# Fitting a minibinder to Discriminator of mRNA degradation

A site that combines a strand edge with the face of a helix poses two chemical problems. The edge offers backbone groups for hydrogen bonding, while the surface beside it mixes nonpolar side chains with acidic ones that are costly to take out of water. The target here, Discriminator of mRNA degradation, presents such a site to an 83-residue minibinder.

Target sequence: MTKMWWCHGVYNVYEYGRFKMSSTYARRVNAKTQVDAACEIVEWYAEFNAIEYMYEIVTINVVQIDTSLIQ

Starting binder: SEAERQALIALIRLAIRLLRRREARLTAEELEKKIPVSVEYSVSISDSSLTITRKRSYSEDGVTIAEAIRRFEAKLAELEAQA

Folding the sequences together gives this model.
């Protein structure tokens, strides 16, 4: 059964292996479990990694969105 | 807890898969470079929330992708042996 999750946290950016900045992110993720939602976040940022710029997820906070309250 | 152990196993398996995918896309020169990758997770789970923190010292030189994979594989084996 797929649920809706709010995923938020912090990531670091590295330029040629040197720390450049930290920033925050927030995304909704549909997934069966909170672990699956966290995995999707990890996979999302991995697609942007390159030698020149690297994204490192520092924290992932996964909270279930109660869809009964949205209706 | 068992739920947190299972979450760590899942995350480490994903980390290994992503590192192997990246390894397959890089040249031999790029594979020799060290990257600032954390090889530890901390996981806390409740019924409606999960928090994951990756640990890394900012003073570390980093590791190659191959070394990161080896470290994650060792941790995975340790976690699976705790069953």
């Amino acid at each position: 059964m797929t649920k809706m999750w709010w995923c938020h946290g912090v990531y670091n950016v590295y330029e040629y292996g040197r720390f450049k900045m930290s920033s925050t992110y927030a995304r909704r993720v549909n997934a069966k479990t909170q672990v699956d939602a966290a995995c999707e976040i990890v996979e999302w940022y991995a697609e942007f990694n390159a030698i020149e710029y690297m994204y490192e997820i520092v924290t992932i906070n996964v909270v279930q969105i109660d869809t009964s309250l949205i209706q | 807890s068992e739920a947190e152990r299972q979450a760590l196993i899942a995350l480490i398996r994903l980390a290994i898969r992503l590192l192997r995918r990246r390894e397959a896309r890089l040249t031999a020169e790029e594979l020799e470079k060290k990257i600032p990758v954390s090889v530890e997770y901390s996981v806390s789970i409740s019924d409606s929330s999960l928090t994951i923190t990756r640990k890394r010292s900012y003073s570390e030189d980093g590791v190659t992708i191959a070394e990161a994979i080896r470290r994650f594989e060792a941790k995975l084996a340790e976690l699976e042996a705790q069953a």

The binder pairs its second strand with the target's edge and lays its first helix against the target's helix. Each step alters the parent, the best design so far. All structures and outcomes are computed predictions, untested by experiment.

## Step 1: Arg22Phe and Ser48Asn

With Arg22Phe in the first helix and Ser48Asn in a loop, the design comes out far ahead in the prediction. Arg22 only grazes target Asn49, Ala50 and Ile51, whereas phenylalanine rests against all three and Met54. A ring probably suits this largely nonpolar patch better than a charge does.

Nearby, binder Arg25 gains a hydrogen bond to the backbone of target Asn49, and binder Leu26 meets target Ile51. Position 48 keeps its backbone hydrogen bond with target Gln64. This step alone cannot divide the credit, and both changes carry forward.

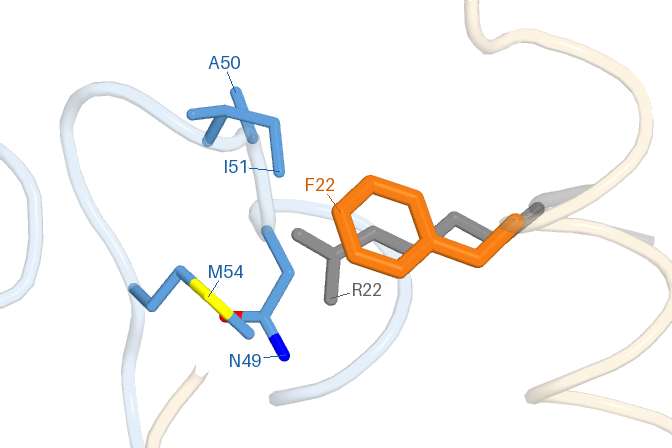
Arg22Phe beside target Asn49, Ala50, Ile51 and Met54, with the old side chain gray, the new one orange and target residues blue. Each close-up shows one of several predicted models, with close polar atoms joined by dashes; the discussion ignores those that don't recur across predictions.

## Step 2: Phe22Pro and Arg54Val

Combining Phe22Pro with Arg54Val in the second strand sends computed binding sharply down. Proline gives up the ring's contacts and, lacking an amide hydrogen, may distort the helix. Valine keeps the backbone hydrogen bond to target Val58 but loses arginine's packing and its salt bridge to target Glu56. The binder shifts position, and neither change is kept.

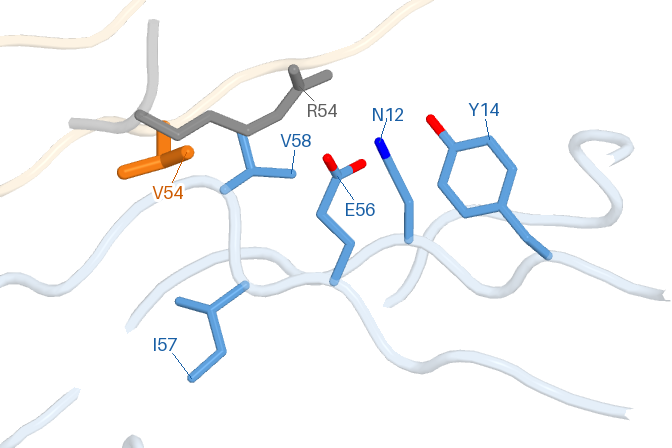
Arg54Val with target Tyr14, Glu56 and Val58.

## Step 3: Ala15Ile

The Ala15Ile variant is predicted to bind better. Alanine at this first-helix position makes no lasting contact, while isoleucine just reaches target Val42. Extra nonpolar bulk may help, but so light a touch hardly explains the gain, especially as binder Arg17 loses its salt bridge to target Glu43. This design becomes the parent.

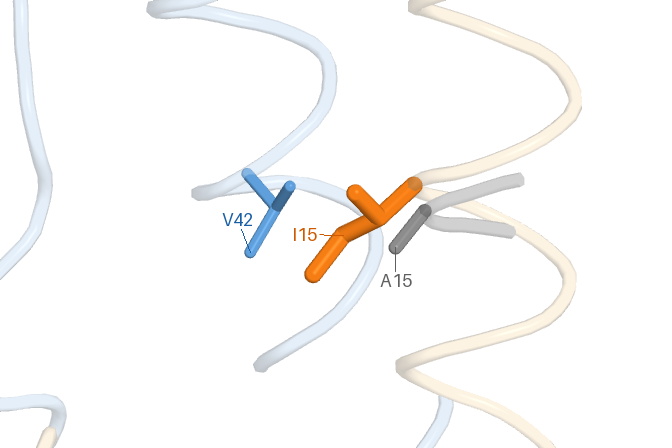
Ala15Ile beside target Val42.

## Step 4: Arg54Leu

Arg54Leu alone comes out behind in the prediction. Leucine preserves the backbone bond to target Val58 but loses the salt bridge to Glu56 and the packing against both. The binder also moves, and its Leu18 leaves target Glu43 and Ala46. Arginine, which stays in the parent, may therefore help hold the whole binder in place.

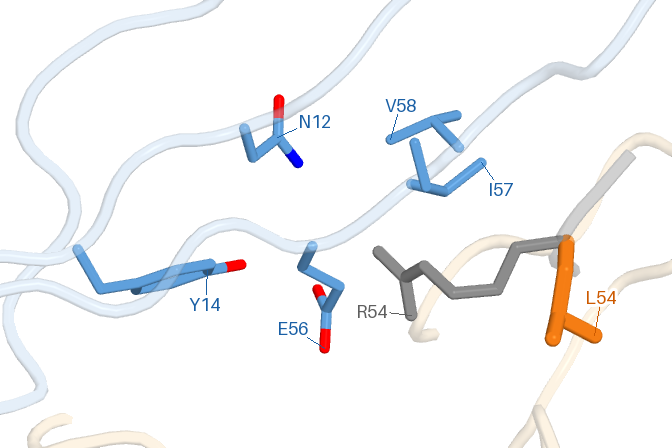
Arg54Leu with target Glu56, Ile57 and Val58.

## Step 5: Arg56Lys

Arg56Lys leaves computed binding about level. In the starting design, this binder loop residue contacts target Tyr14 and Glu56, but in the parent it has no steady partner. Lysine finds none either, which probably explains the indifference. Arginine is retained.

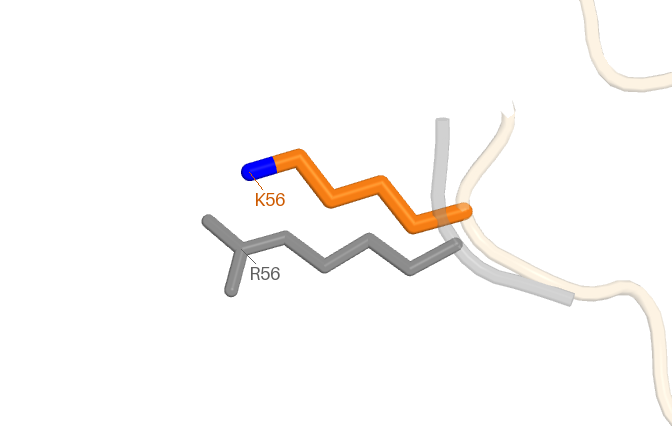
Arg56Lys, with no target residue near enough to draw.

## Step 6: Ile45Arg

The modelled interface deteriorates with Ile45Arg, in the first strand. Isoleucine lies against target Gln34, which arginine merely brushes. A compact, branched side chain seems to fit here better than a long, flexible, charged one, and the change is dropped.

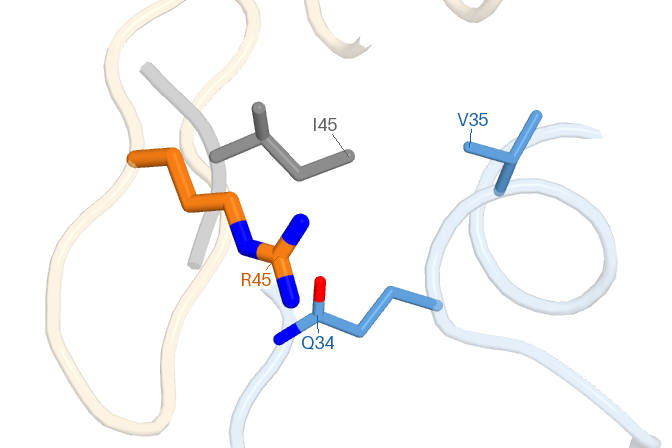
Ile45Arg beside target Gln34 and Val35.

## Step 7: Asn48Ser and Arg54Leu

Together, Asn48Ser and Arg54Leu give a design that is inferior by the score. Serine keeps the backbone bond to target Gln64 but loses asparagine's packing there. This time leucine does nestle against target Glu56 and Val58, though it cannot form the salt bridge. Read with step 4, this suggests that the charge matters, although serine may share the blame. The parent stands.

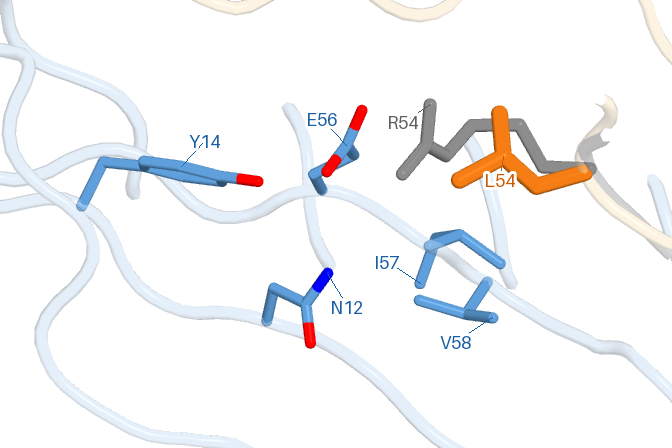
Arg54Leu with target Tyr14, Glu56 and Val58.

## Step 8: Leu18Tyr and Thr51Val

The variant carrying Leu18Tyr and Thr51Val is predicted to bind worse. In the first helix, tyrosine holds on to target Glu43 and Ala46 but trades nonpolar Val42 for acidic Glu47. In the second strand, valine lacks threonine's hydroxyl and loses the hydrogen bond to target Asn61. Either loss could be responsible, and both changes are discarded.

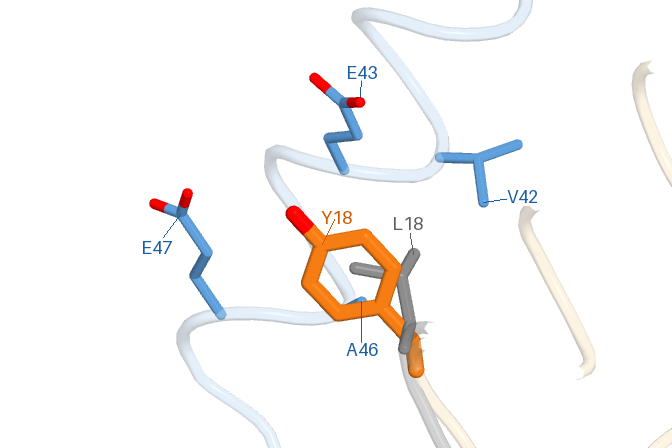
Leu18Tyr with target Val42, Glu43, Ala46 and Glu47.

## Step 9: Leu14Ala and Ser46Asn

Computed binding goes down with Leu14Ala and Ser46Asn. From the first helix, leucine spans target Cys39 and Val42, while the shorter alanine reaches only Cys39. In the first strand, asparagine loses the backbone hydrogen bond that Ser46 makes with target Gln34. The two costs cannot be separated, and the parent is unchanged.

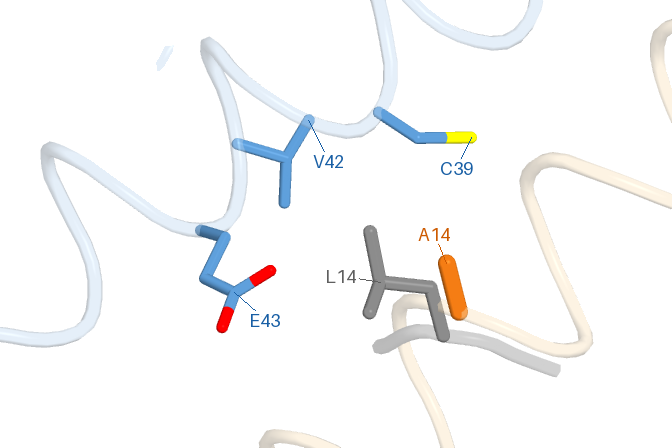
Leu14Ala with target Cys39, Val42 and Glu43.

## Step 10: Leu26Arg and Ile35Val

The loop changes Leu26Arg and Ile35Val put the design far behind in the prediction. Leucine's contact with target Ile51 disappears, as does isoleucine's with target Met54, and the binder settles differently. Adding a charge and trimming a side chain plausibly break up the nonpolar cluster around binder Phe22. Neither is adopted.

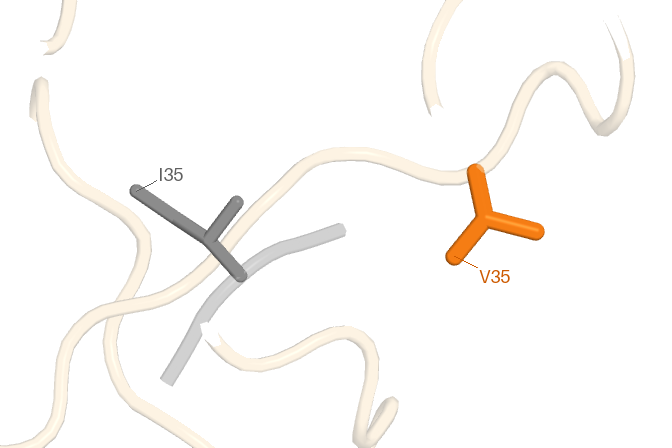
Ile35Val, with the old binder superimposed on the new pose and no target residue close enough to show.

## Step 11: Leu14Pro and Arg21Glu

With Leu14Pro and Arg21Glu, both in the first helix, the modelled interface deteriorates. Proline contacts target Val42 but no longer Cys39, and may bend the helix. Arg21 skims target Glu43, whereas glutamate skims Ala46 and brings negative charge toward an acidic surface. Binder Phe22 and Leu26 also lose target Ile51. The pair is rejected.

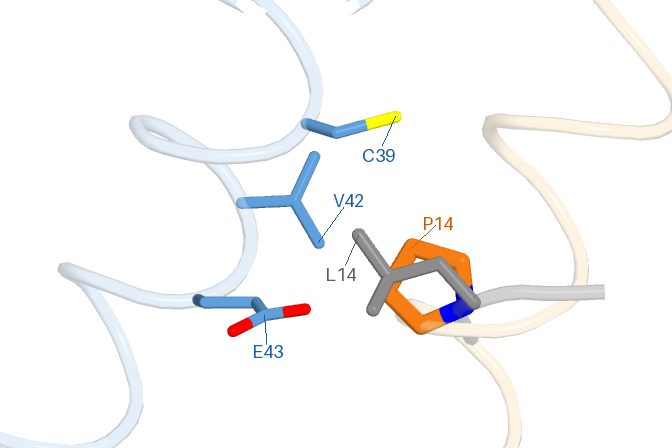
Leu14Pro with target Cys39, Val42 and Glu43.

## Step 12: Ile45Glu and Thr53Phe

A design with the strand changes Ile45Glu and Thr53Phe is predicted to bind worse. Glutamate replaces packing against target Gln34 with a hydrogen bond, and phenylalanine makes fuller contact with target Thr59. However, binder Ser46 loses its bond to target Gln34, and binder Leu50 its packing against target Val62. These losses may outweigh the gains, and the parent remains.

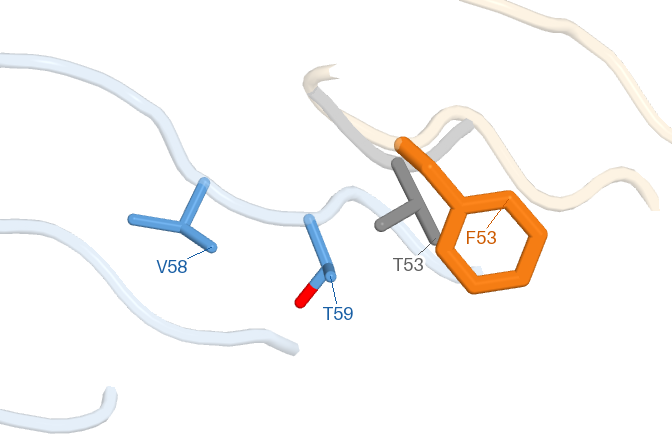
Thr53Phe beside target Val58 and Thr59.

## Step 13: Phe22His and Arg54Val

Phe22His with Arg54Val is inferior by the score. Histidine, smaller and more polar than phenylalanine, retains only a faint contact with target Asn49, suggesting that not every ring will serve. Valine keeps the backbone bond and packing at target Val58 but loses Glu56. Neither change carries forward.

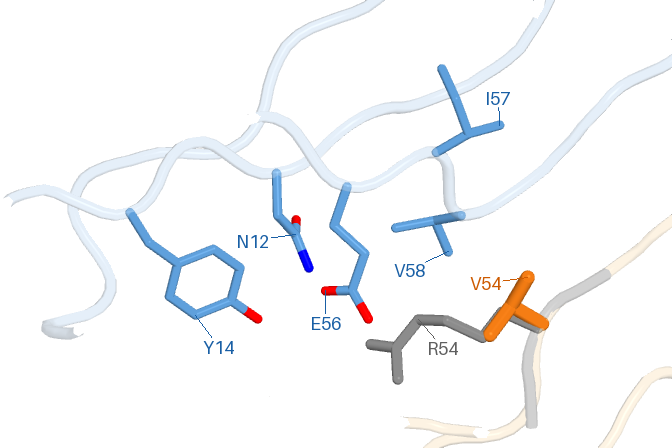
Arg54Val with target Glu56, Ile57 and Val58.

## Step 14: Asn48Asp

Asn48Asp comes out roughly even in the prediction. Packing against target Gln64 is lost while the backbone hydrogen bond survives, so the backbone probably matters more here than the side chain. The parent keeps asparagine.

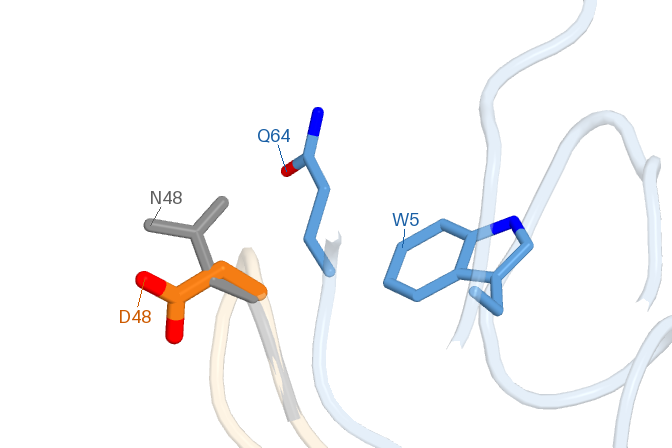
Asn48Asp with target Trp5 and Gln64.

## Step 15: Pro36Asp

Computed binding falls steeply with Pro36Asp. Proline sits against target Tyr14, whereas aspartate scarcely reaches Tyr14 and Glu56. Binder Phe22 and Leu26 also part from target Ile51. A looser loop and repulsion from target Glu56 are both plausible causes, and proline stays.

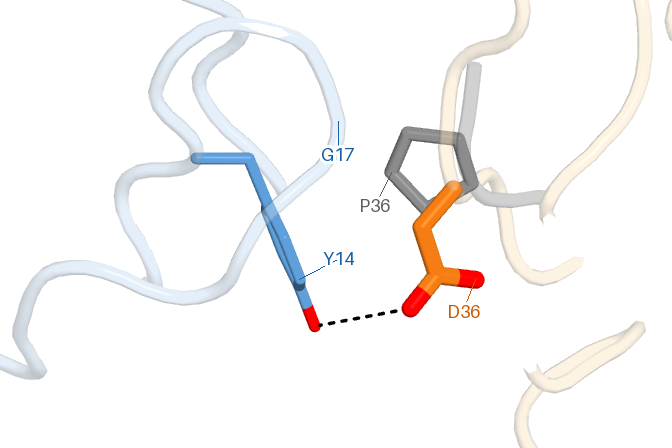
Pro36Asp beside target Tyr14 and Gly17.

## Step 16: Phe22Arg

The reversion Phe22Arg is predicted to bind worse and is not kept. Arginine again only grazes target Asn49, Ala50 and Ile51 and misses Met54, while binder Arg25 loses its bond to the target backbone. Because this change is made alone, it supports a contribution from phenylalanine in step 1, without showing that the ring supplies that entire gain.

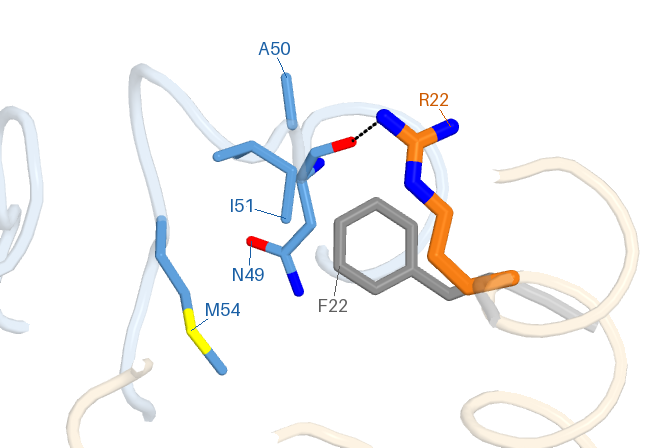
Phe22Arg with target Asn49, Ala50, Ile51 and Met54.

## The design with Ala15Ile, Arg22Phe and Ser48Asn

The best design overall comes from step 3 and is predicted to bind far better than the starting binder, with a confidently modelled interface.

Final sequence: SEAERQALIALIRLIIRLLRRFEARLTAEELEKKIPVSVEYSVSISDNSLTITRKRSYSEDGVTIAEAIRRFEAKLAELEAQA

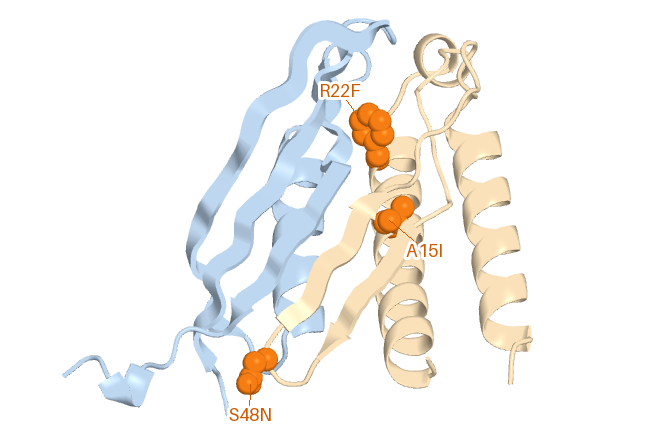
The final complex, with the target pale blue, the binder pale orange and the side chains changed by Ala15Ile, Arg22Phe and Ser48Asn as orange spheres.

The predictions favor a binder whose residues 48, 50, 52 and 54 pair through the backbone with target Gln64, Val62, Ile60 and Val58, with arginine at 54 to meet target Glu56. Against the target helix, they favor aliphatic side chains: binder Leu14, Ile15, Leu18 and Ile45. The patch around target Ile51 and Met54 is best served, among the variants tried, by binder Phe22 flanked by Leu26 and Ile35, while binder Pro36 covers target Tyr14. The evidence for binder positions 14, 18, 26 and 35 comes only from paired changes.

Binder positions 48 and 56 tolerate close substitutes. The predictions argue against putting charges at packing positions 22, 36 and 45 or giving up the salt bridge at 54, and, less certainly, against shortening nonpolar contacts or placing proline in the first helix.